The target is the Mss4-like protein from Spizellomyces.

Target sequence: MAADLVPYTTVQETHIQLTNEANANAHDIHCPACKSLILKRGVATQVEHDASVNLPSYTSTTAPPFNWAVPTMMHFENIGFSHAVDGRRFLACADCEGGPVGYAGEGTFLIAGDRVRYGVGR

Starting minibinder sequence: GKKLKFILKVKASEFPKELRELIEELVEENEKYGFESDMTLVVRIPVKEINEEVEENAERFGFKYKGIDEEGNVVFERIVKPSELKELLEKIKQ

Modelled complex:
Amino acid sequence: MAADLVPYTTVQETHIQLTNEANANAHDIHCPACKSLILKRGVATQVEHDASVNLPSYTSTTAPPFNWAVPTMMHFENIGFSHAVDGRRFLACADCEGGPVGYAGEGTFLIAGDRVRYGVGR
Amino acid sequence: GKKLKFILKVKASEFPKELRELIEELVEENEKYGFESDMTLVVRIPVKEINEEVEENAERFGFKYKGIDEEGNVVFERIVKPSELKELLEKIKQ
């Protein structure tokens, strides 16, 4: 099956709906580097990014526009956790260790909406 | 199967403490939700900080040496089953 994995910029340009009626992710979520599946559709909830939290990155200088909230690490198909810094762990792809794609802290797992690819048409 | 990896990039002096804290967290999560897949633990420690104590602890905690990464860290790796988490925690506390 030919899968279109689209970046957030394409989502914005083409007005693709990212949430279903339950405010859950309407599309599978994939690693931007190696394309491995991180989250199946329907398992995460769209939430606002906490503006007080910096998501440090080797490559990003902007705050995420929103996050995908995941209630338990069991919902991830593929995820890696880095060491804790100030009570937070950065999230990465387990296959390639690419990231950070999000952060975890205080029992919450958050994937940055602009640091992943969306499996549209699946 | 699902792929859960935990990466500790730490100083040698932090290794046992940071690993213990991670394993305590994983024990709690496993009790609450029930993990169904193995987990990969990766520990990266600057090569210049490696000593006999670190190597003995890595071996005692069941880690395998995997080489030196591009940033100059020695890499230790262990694949752990959910059922092994409490046993590992007890070894770290000894």

All structures and binding outcomes here are computed predictions, not measurements.

The first trial concerns binder Ser37, a loop residue with no stable target contact. Does Ser37Val impair predicted binding? No, it improves it. Valine makes no lasting contact here either, so the contacts don't explain the gain. This variant becomes the template, the best design so far, on which new mutations are made.

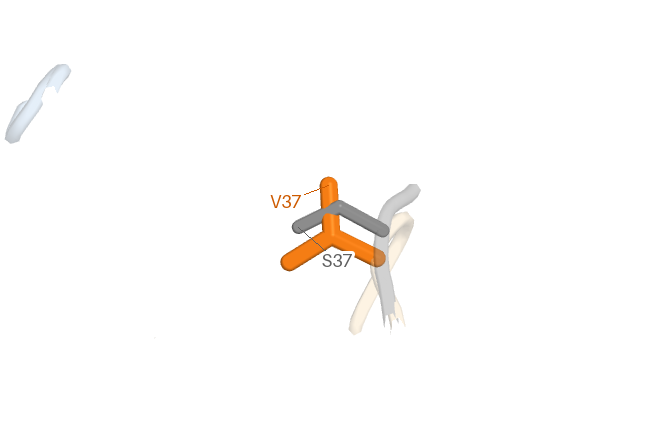
Ser37Val, with the old side chain gray and the new one orange; target residues, blue in close-ups, are too distant to appear here. Throughout, dashed lines are the polar contacts of just the one model drawn; the text goes by what most predictions agree on, which may be fewer bonds.

Binder Lys2 hydrogen-bonds to the target's Met74 backbone and rests against its Glu77, while Lys5, in the binder's first strand, bonds to the target's Ala94 backbone and pairs with its Glu97. Is it true that Lys2Glu with Lys5Ser would leave predicted binding unaffected? No, it would drop sharply, and no reliable bound arrangement emerges. Removing positive charge beside two target glutamates is a likely cause, though either mutation could dominate.

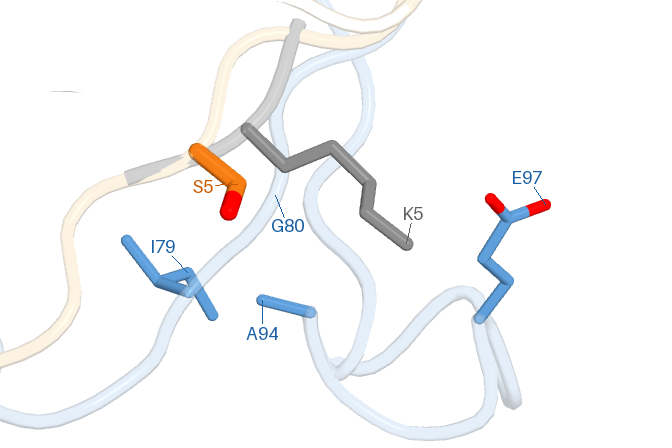
Lys5Ser beside target Ile79, Gly80, Ala94 and Glu97.

Lys3, in the binder's first strand, forms a salt bridge with target Asp95, and Glu18, in the binder's first helix, grazes target His83. Do Lys3Asp and Glu18His hurt modelled binding? Yes, they do. Asp3 keeps the backbone hydrogen bonds to target Glu77 and Ile79 but puts a negative charge near Asp95, probably turning attraction into repulsion. His18 remains peripheral.

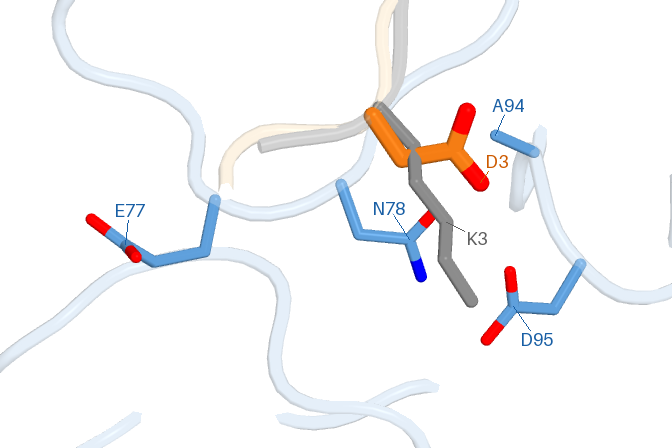
Lys3Asp beside target Glu77, Asn78, Ala94 and Asp95.

In the binder's loops, Val10 touches target His83 and Phe35 touches target Met73 and Met74; Glu55, in its second helix, has no stable contact. Would the Val10Ile, Phe35Met and Glu55Lys variant bind better or worse than the template? Better, by prediction, and all three are carried forward. The contact partners stay the same. A larger isoleucine or flexible methionine may fit them more closely, but no single mutation can take the credit.

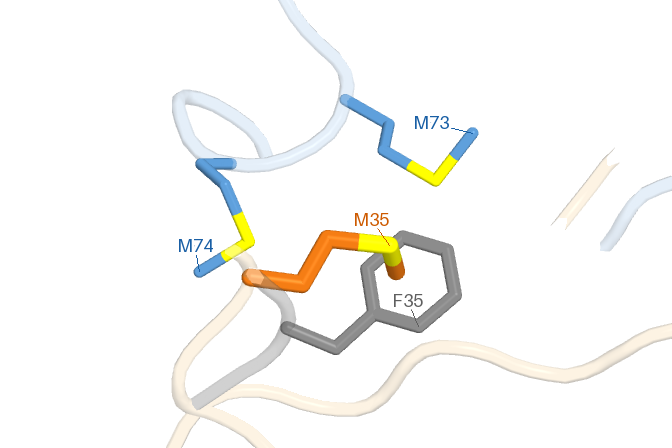
Phe35Met beside target Met73 and Met74.

Binder Lys3 and Lys5 pair with target Asp95 and Glu97, and binder Phe6 lies against target Met73 and Phe81. Could Lys3Thr, Lys5Leu and Phe6Met cost the binder some of its grip? Yes, the predicted grip loosens greatly. The binder can no longer be placed with confidence, plausibly because two charges and an aromatic ring leave one strand together.

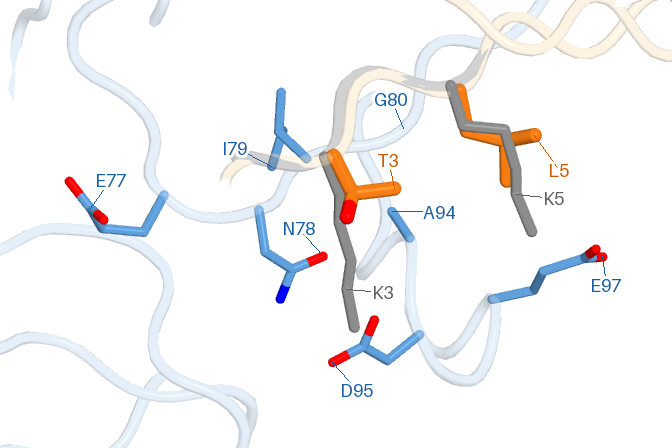
Lys5Leu and Lys3Thr near target Glu77, Ile79, Ala94, Asp95 and Glu97.

The template's Ile10 touches target His83, and its Val37 now rests against target Met74. Do Ile10Pro and Val37Glu impair binding? Yes, predicted binding is impaired. Both loop contacts vanish, as do binder Lys2's salt bridge to target Glu77 and binder Leu4's contact with target Met73. Proline may distort the end of the strand, and glutamate is probably a poor neighbour for methionine.

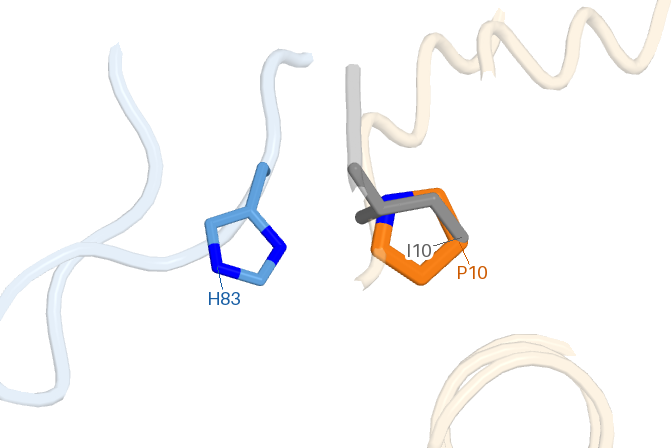
Ile10Pro beside target His83.

Binder Lys5 reaches the target's Ala94 backbone and Glu97, while Glu29, in the binder's first helix, leans on target Met73. Is it true that Lys5Arg with Glu29Gln would leave binding unaffected? No, it is predicted to drop. Gln29 keeps its contact, but Arg5 loses both the Ala94 hydrogen bond and the salt bridge. This suggests that lysine's shape matters as well as its charge, although Glu29Gln may contribute.

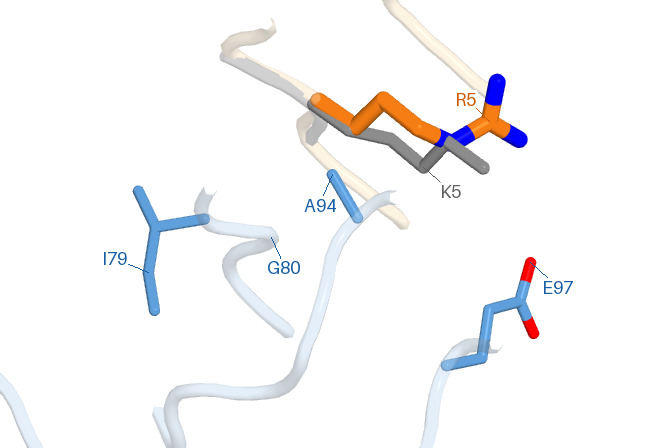
Lys5Arg beside target Ile79, Gly80, Ala94 and Glu97.

The binder's loop residue Met35 sits against target Met73 and Met74. Does Met35Tyr hurt binding? Yes, the prediction worsens. Tyrosine touches both methionines, but binder Glu29 loses its contact with Met73. A rigid ring may fit less easily here, which would agree with the earlier gain when Phe35 was among the residues replaced.

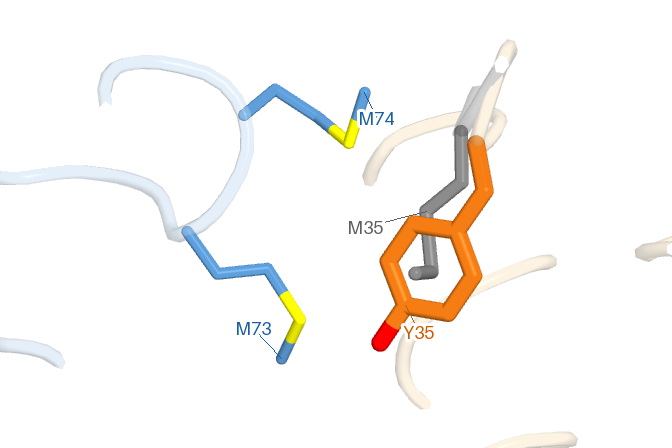
Met35Tyr beside target Met73 and Met74.

Phe6 extends from the binder's first strand onto target Met73 and Phe81. Would Phe6Met alone bind better or worse than the template? Worse, in the model. Methionine keeps both partners, and new hydrogen bonds from binder Lys2 and Glu29 do not compensate. The broad, flat ring probably fills this hydrophobic patch better.

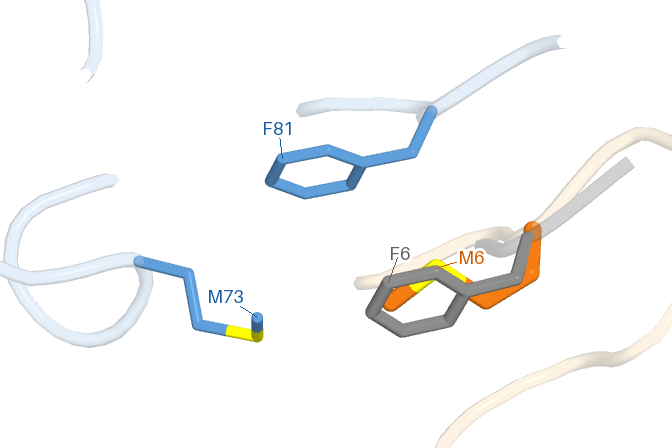
Phe6Met beside target Met73 and Phe81.

Binder Lys2 forms a salt bridge with target Glu77, binder Ile7 lies against target Glu97, and Leu22, in the binder's first helix, brushes target Arg89. Could Lys2Gln, Ile7Asn and Leu22Tyr weaken the grip? Yes, the modelled grip loosens. Tyr22 gains contacts with target Ser82, His83 and Arg89, but Gln2 loses the salt bridge and Asn7 the Glu97 contact. Binder Leu4 and Ile10 also lose packing, and the losses apparently outweigh the gains.

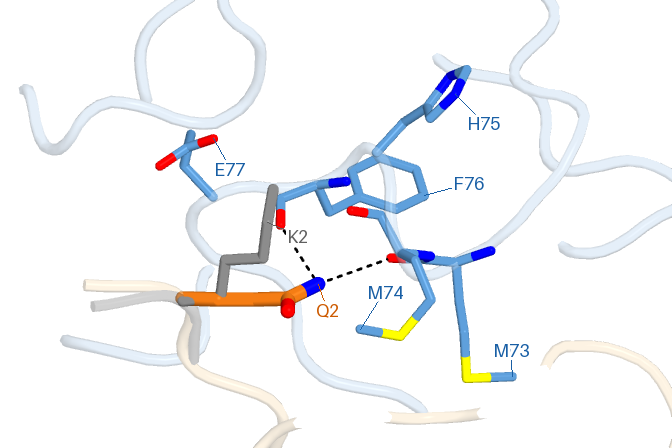
Lys2Gln beside the target stretch from Met73 to Glu77.

Glu25, in the binder's first helix, pairs with target Arg89; binder Glu36 skims target Met74, which binder Val37 contacts more fully. Do Glu25Gln, Glu36Arg and Val37Trp impair predicted binding? Yes, severely. Gln25 loses the salt bridge, and although Trp37 still touches Met74, binder Leu4 comes off target Met73. Lost charge pairing and added bulk are both plausible causes.

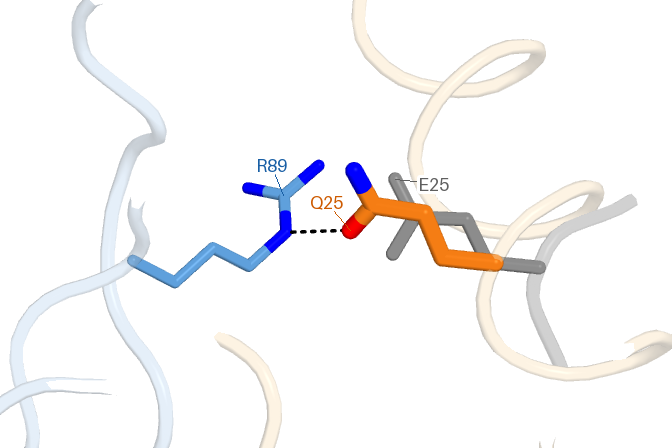
Glu25Gln beside target Arg89.

Near the binder's N-terminus, Lys2 bonds to the target's Met74 backbone and pairs with its Glu77. Is it true that Lys2Arg would leave predicted binding unaffected? Yes, essentially, so the template keeps lysine. Arginine preserves both interactions and adds contacts with target Phe76 to no clear benefit. Either long, positive side chain seems to serve.

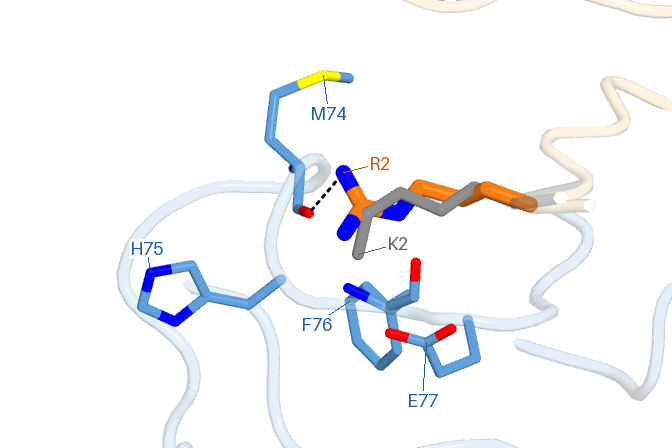
Lys2Arg beside target Met74, His75, Phe76 and Glu77.

The binder's helical Leu22 only just reaches target Arg89. Does Leu22Phe hurt binding? Yes, it is predicted to. The ring settles against target Phe81 and Arg89, but binder Leu4 loses target Met73, as it did in the variant containing Tyr22. A ring here may shift the neighbouring packing, so extra contact need not mean a better fit.

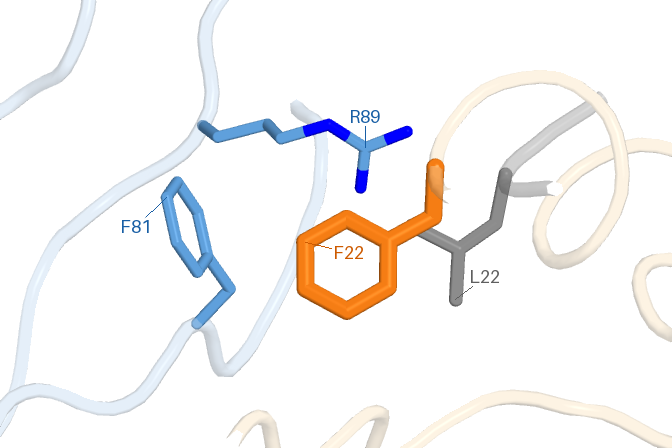
Leu22Phe beside target Phe81 and Arg89.

Further along that helix, binder Tyr33 rests on target Thr72. Would Tyr33Phe bind better or worse than the template? Neither: the prediction is about the same, and tyrosine stays. Phenylalanine makes no stable contact, suggesting that the hydroxyl and the touch on Thr72 contribute little.

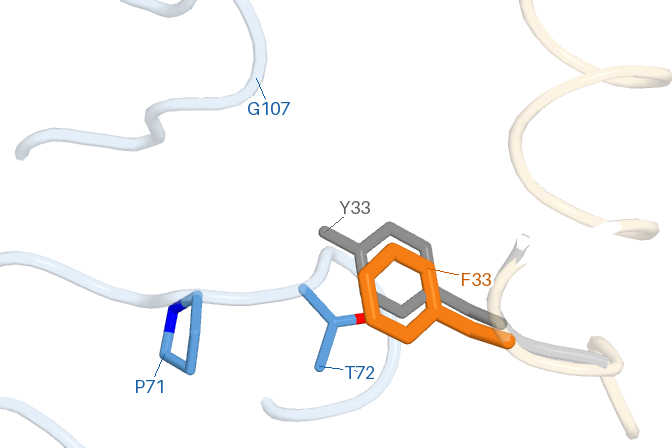
Tyr33Phe near target Pro71, Thr72 and Gly107.

Lys9, ending the binder's first strand, grazes target His83, while binder Ile23, in the first helix, has no stable contact. Could Lys9Thr and Ile23Leu cost some grip? No, the predicted grip tightens, and both join the template. Thr9 makes a backbone hydrogen bond with His83, and binder Glu29 gains hydrogen bonds to target Thr72 and the Met73 backbone. Threonine suits strands and may steady this one, though Leu23, still off the interface, could help by adjusting the helix.

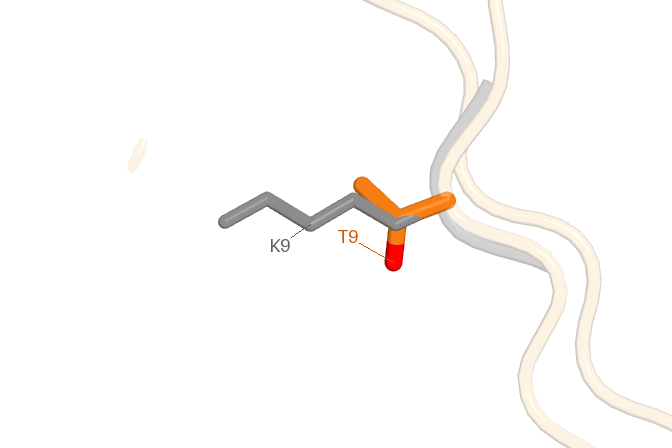
Lys9Thr, with no target residue near enough to draw.

Binder Leu4 and Phe6 both touch target Met73, Phe6 also meets target Phe81, and binder Leu22 now lies against target Arg89. Do Leu4Arg, Phe6Leu and Leu22Met impair predicted binding? Yes, greatly, leaving no trustworthy model of the complex. Pushing a charge into the hydrophobic patch while removing the binder's ring there is a likely explanation.

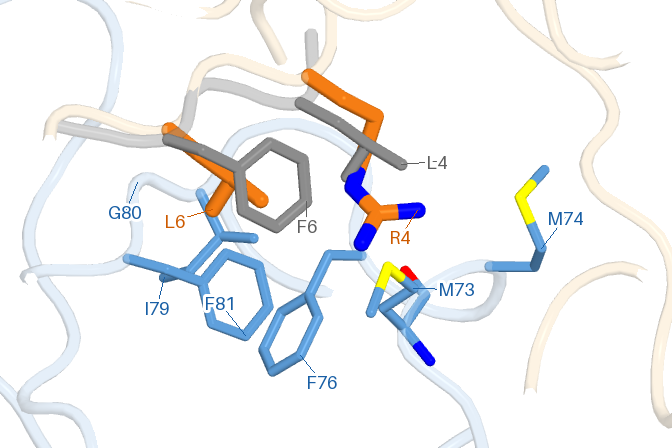
Leu4Arg and Phe6Leu, laid onto the earlier design's pose, near target Met73, Met74, Phe76, Ile79 and Phe81.

Glu59, in the binder's second helix, makes no lasting contact with the target. Is it true that Glu59Lys would leave binding unaffected? Yes, it is essentially unchanged in the model, and the mutation is not kept. Lysine finds no partner either, which probably explains why the charge reversal matters so little.

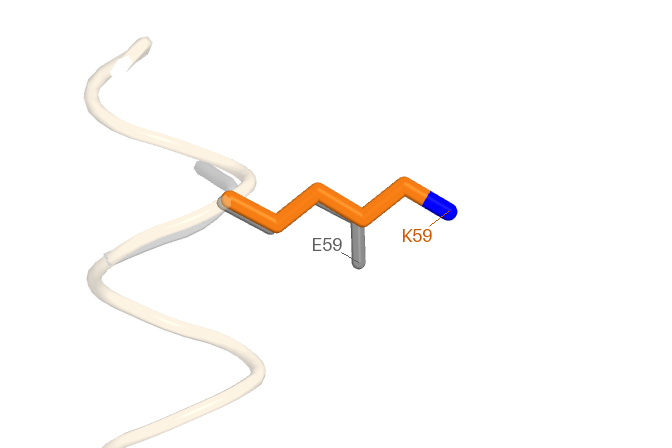
Glu59Lys, with no target residue near enough to draw.

In a binder loop, Glu36 skims target Met74, while binder Met39 and the second helix's Glu52 have no stable contacts. Do Glu36Asn, Met39Pro and Glu52Lys hurt predicted binding? No, they help, and all three enter the template. None gains a contact itself, but binder Leu4 now reaches target Phe81 while binder Met35 leaves target Met73. The benefit may be indirect, perhaps through a reshaped loop.

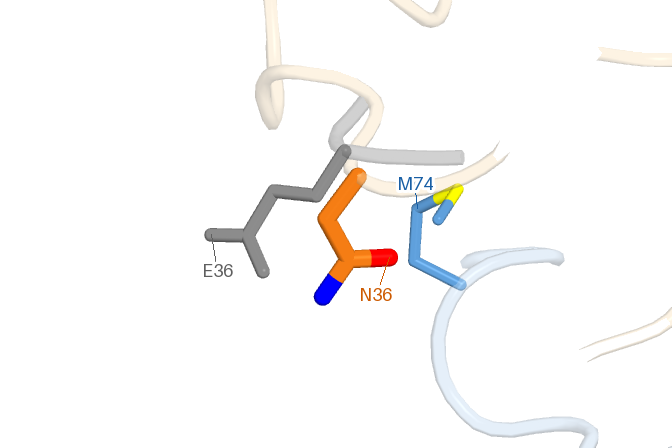
Glu36Asn beside target Met74.

Binder Phe6 covers target Met73 and Phe81, binder Glu18 brushes target His83 and Ala84, and binder Leu22 just reaches target Arg89. Would the Phe6Ile, Glu18Asp and Leu22Phe variant bind better or worse than the template? Far worse, by prediction. Ile6 loses Met73, Asp18 stays peripheral, and Phe22 again meets Phe81 and Arg89. Removing the ring at position 6 and adding one at 22 were each unfavourable alone, so their costs may combine.

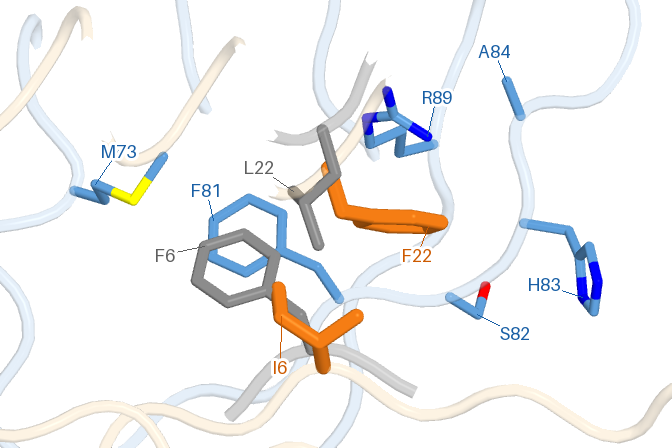
Leu22Phe and Phe6Ile near target Met73, Phe81, His83 and Arg89.

The best design overall is therefore the template carrying Lys9Thr, Val10Ile, Ile23Leu, Phe35Met, Glu36Asn, Ser37Val, Met39Pro, Glu52Lys and Glu55Lys. It is predicted to bind far better than the starting design, with a confidently modelled interface.

Final sequence: GKKLKFILTIKASEFPKELRELLEELVEENEKYGMNVDPTLVVRIPVKEINKEVKENAERFGFKYKGIDEEGNVVFERIVKPSELKELLEKIKQ

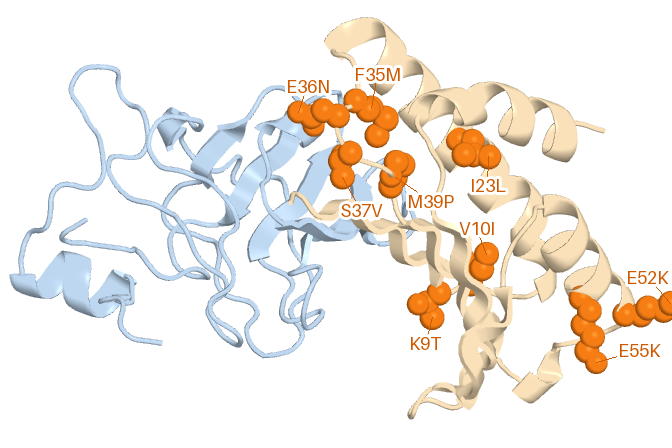
The final complex, with the target pale blue, the binder pale orange and side chains that differ from the start as orange spheres.

What does this target want from a binder? The predictions favour a strand that pairs with the target's own, with binder positions 3, 5 and 7 making backbone hydrogen bonds to target Glu77, Ile79, Phe81 and His83. Toward the target's acidic Glu77, Asp95 and Glu97, they favour positive side chains: lysine or arginine at binder position 2, and lysine at 3 and 5. Of these, only Lys3 retains its salt bridge in the final model, where the untested binder Arg44 pairs with Glu97. Toward target Met73 and Phe81, they favour a hydrophobic binder Leu4 and especially an aromatic Phe6.

Around that strand, the favoured binder has Thr9 and Ile10 at target His83, nonpolar Met35 and Val37 at target Met74, an acidic Glu25 opposite target Arg89, and Glu29 hydrogen-bonding to target Thr72. Many of these preferences rest on mutations made in groups, so they are less certain than those tested singly.

The predictions argue against acidic residues at binder positions 2 and 3, replacing Lys5 or Phe6, rings at 22, tyrosine at 35, proline at 10, and charges at 4 or 37. They favour preserving the central strand contacts and refining their surroundings, which is where every predicted gain arises.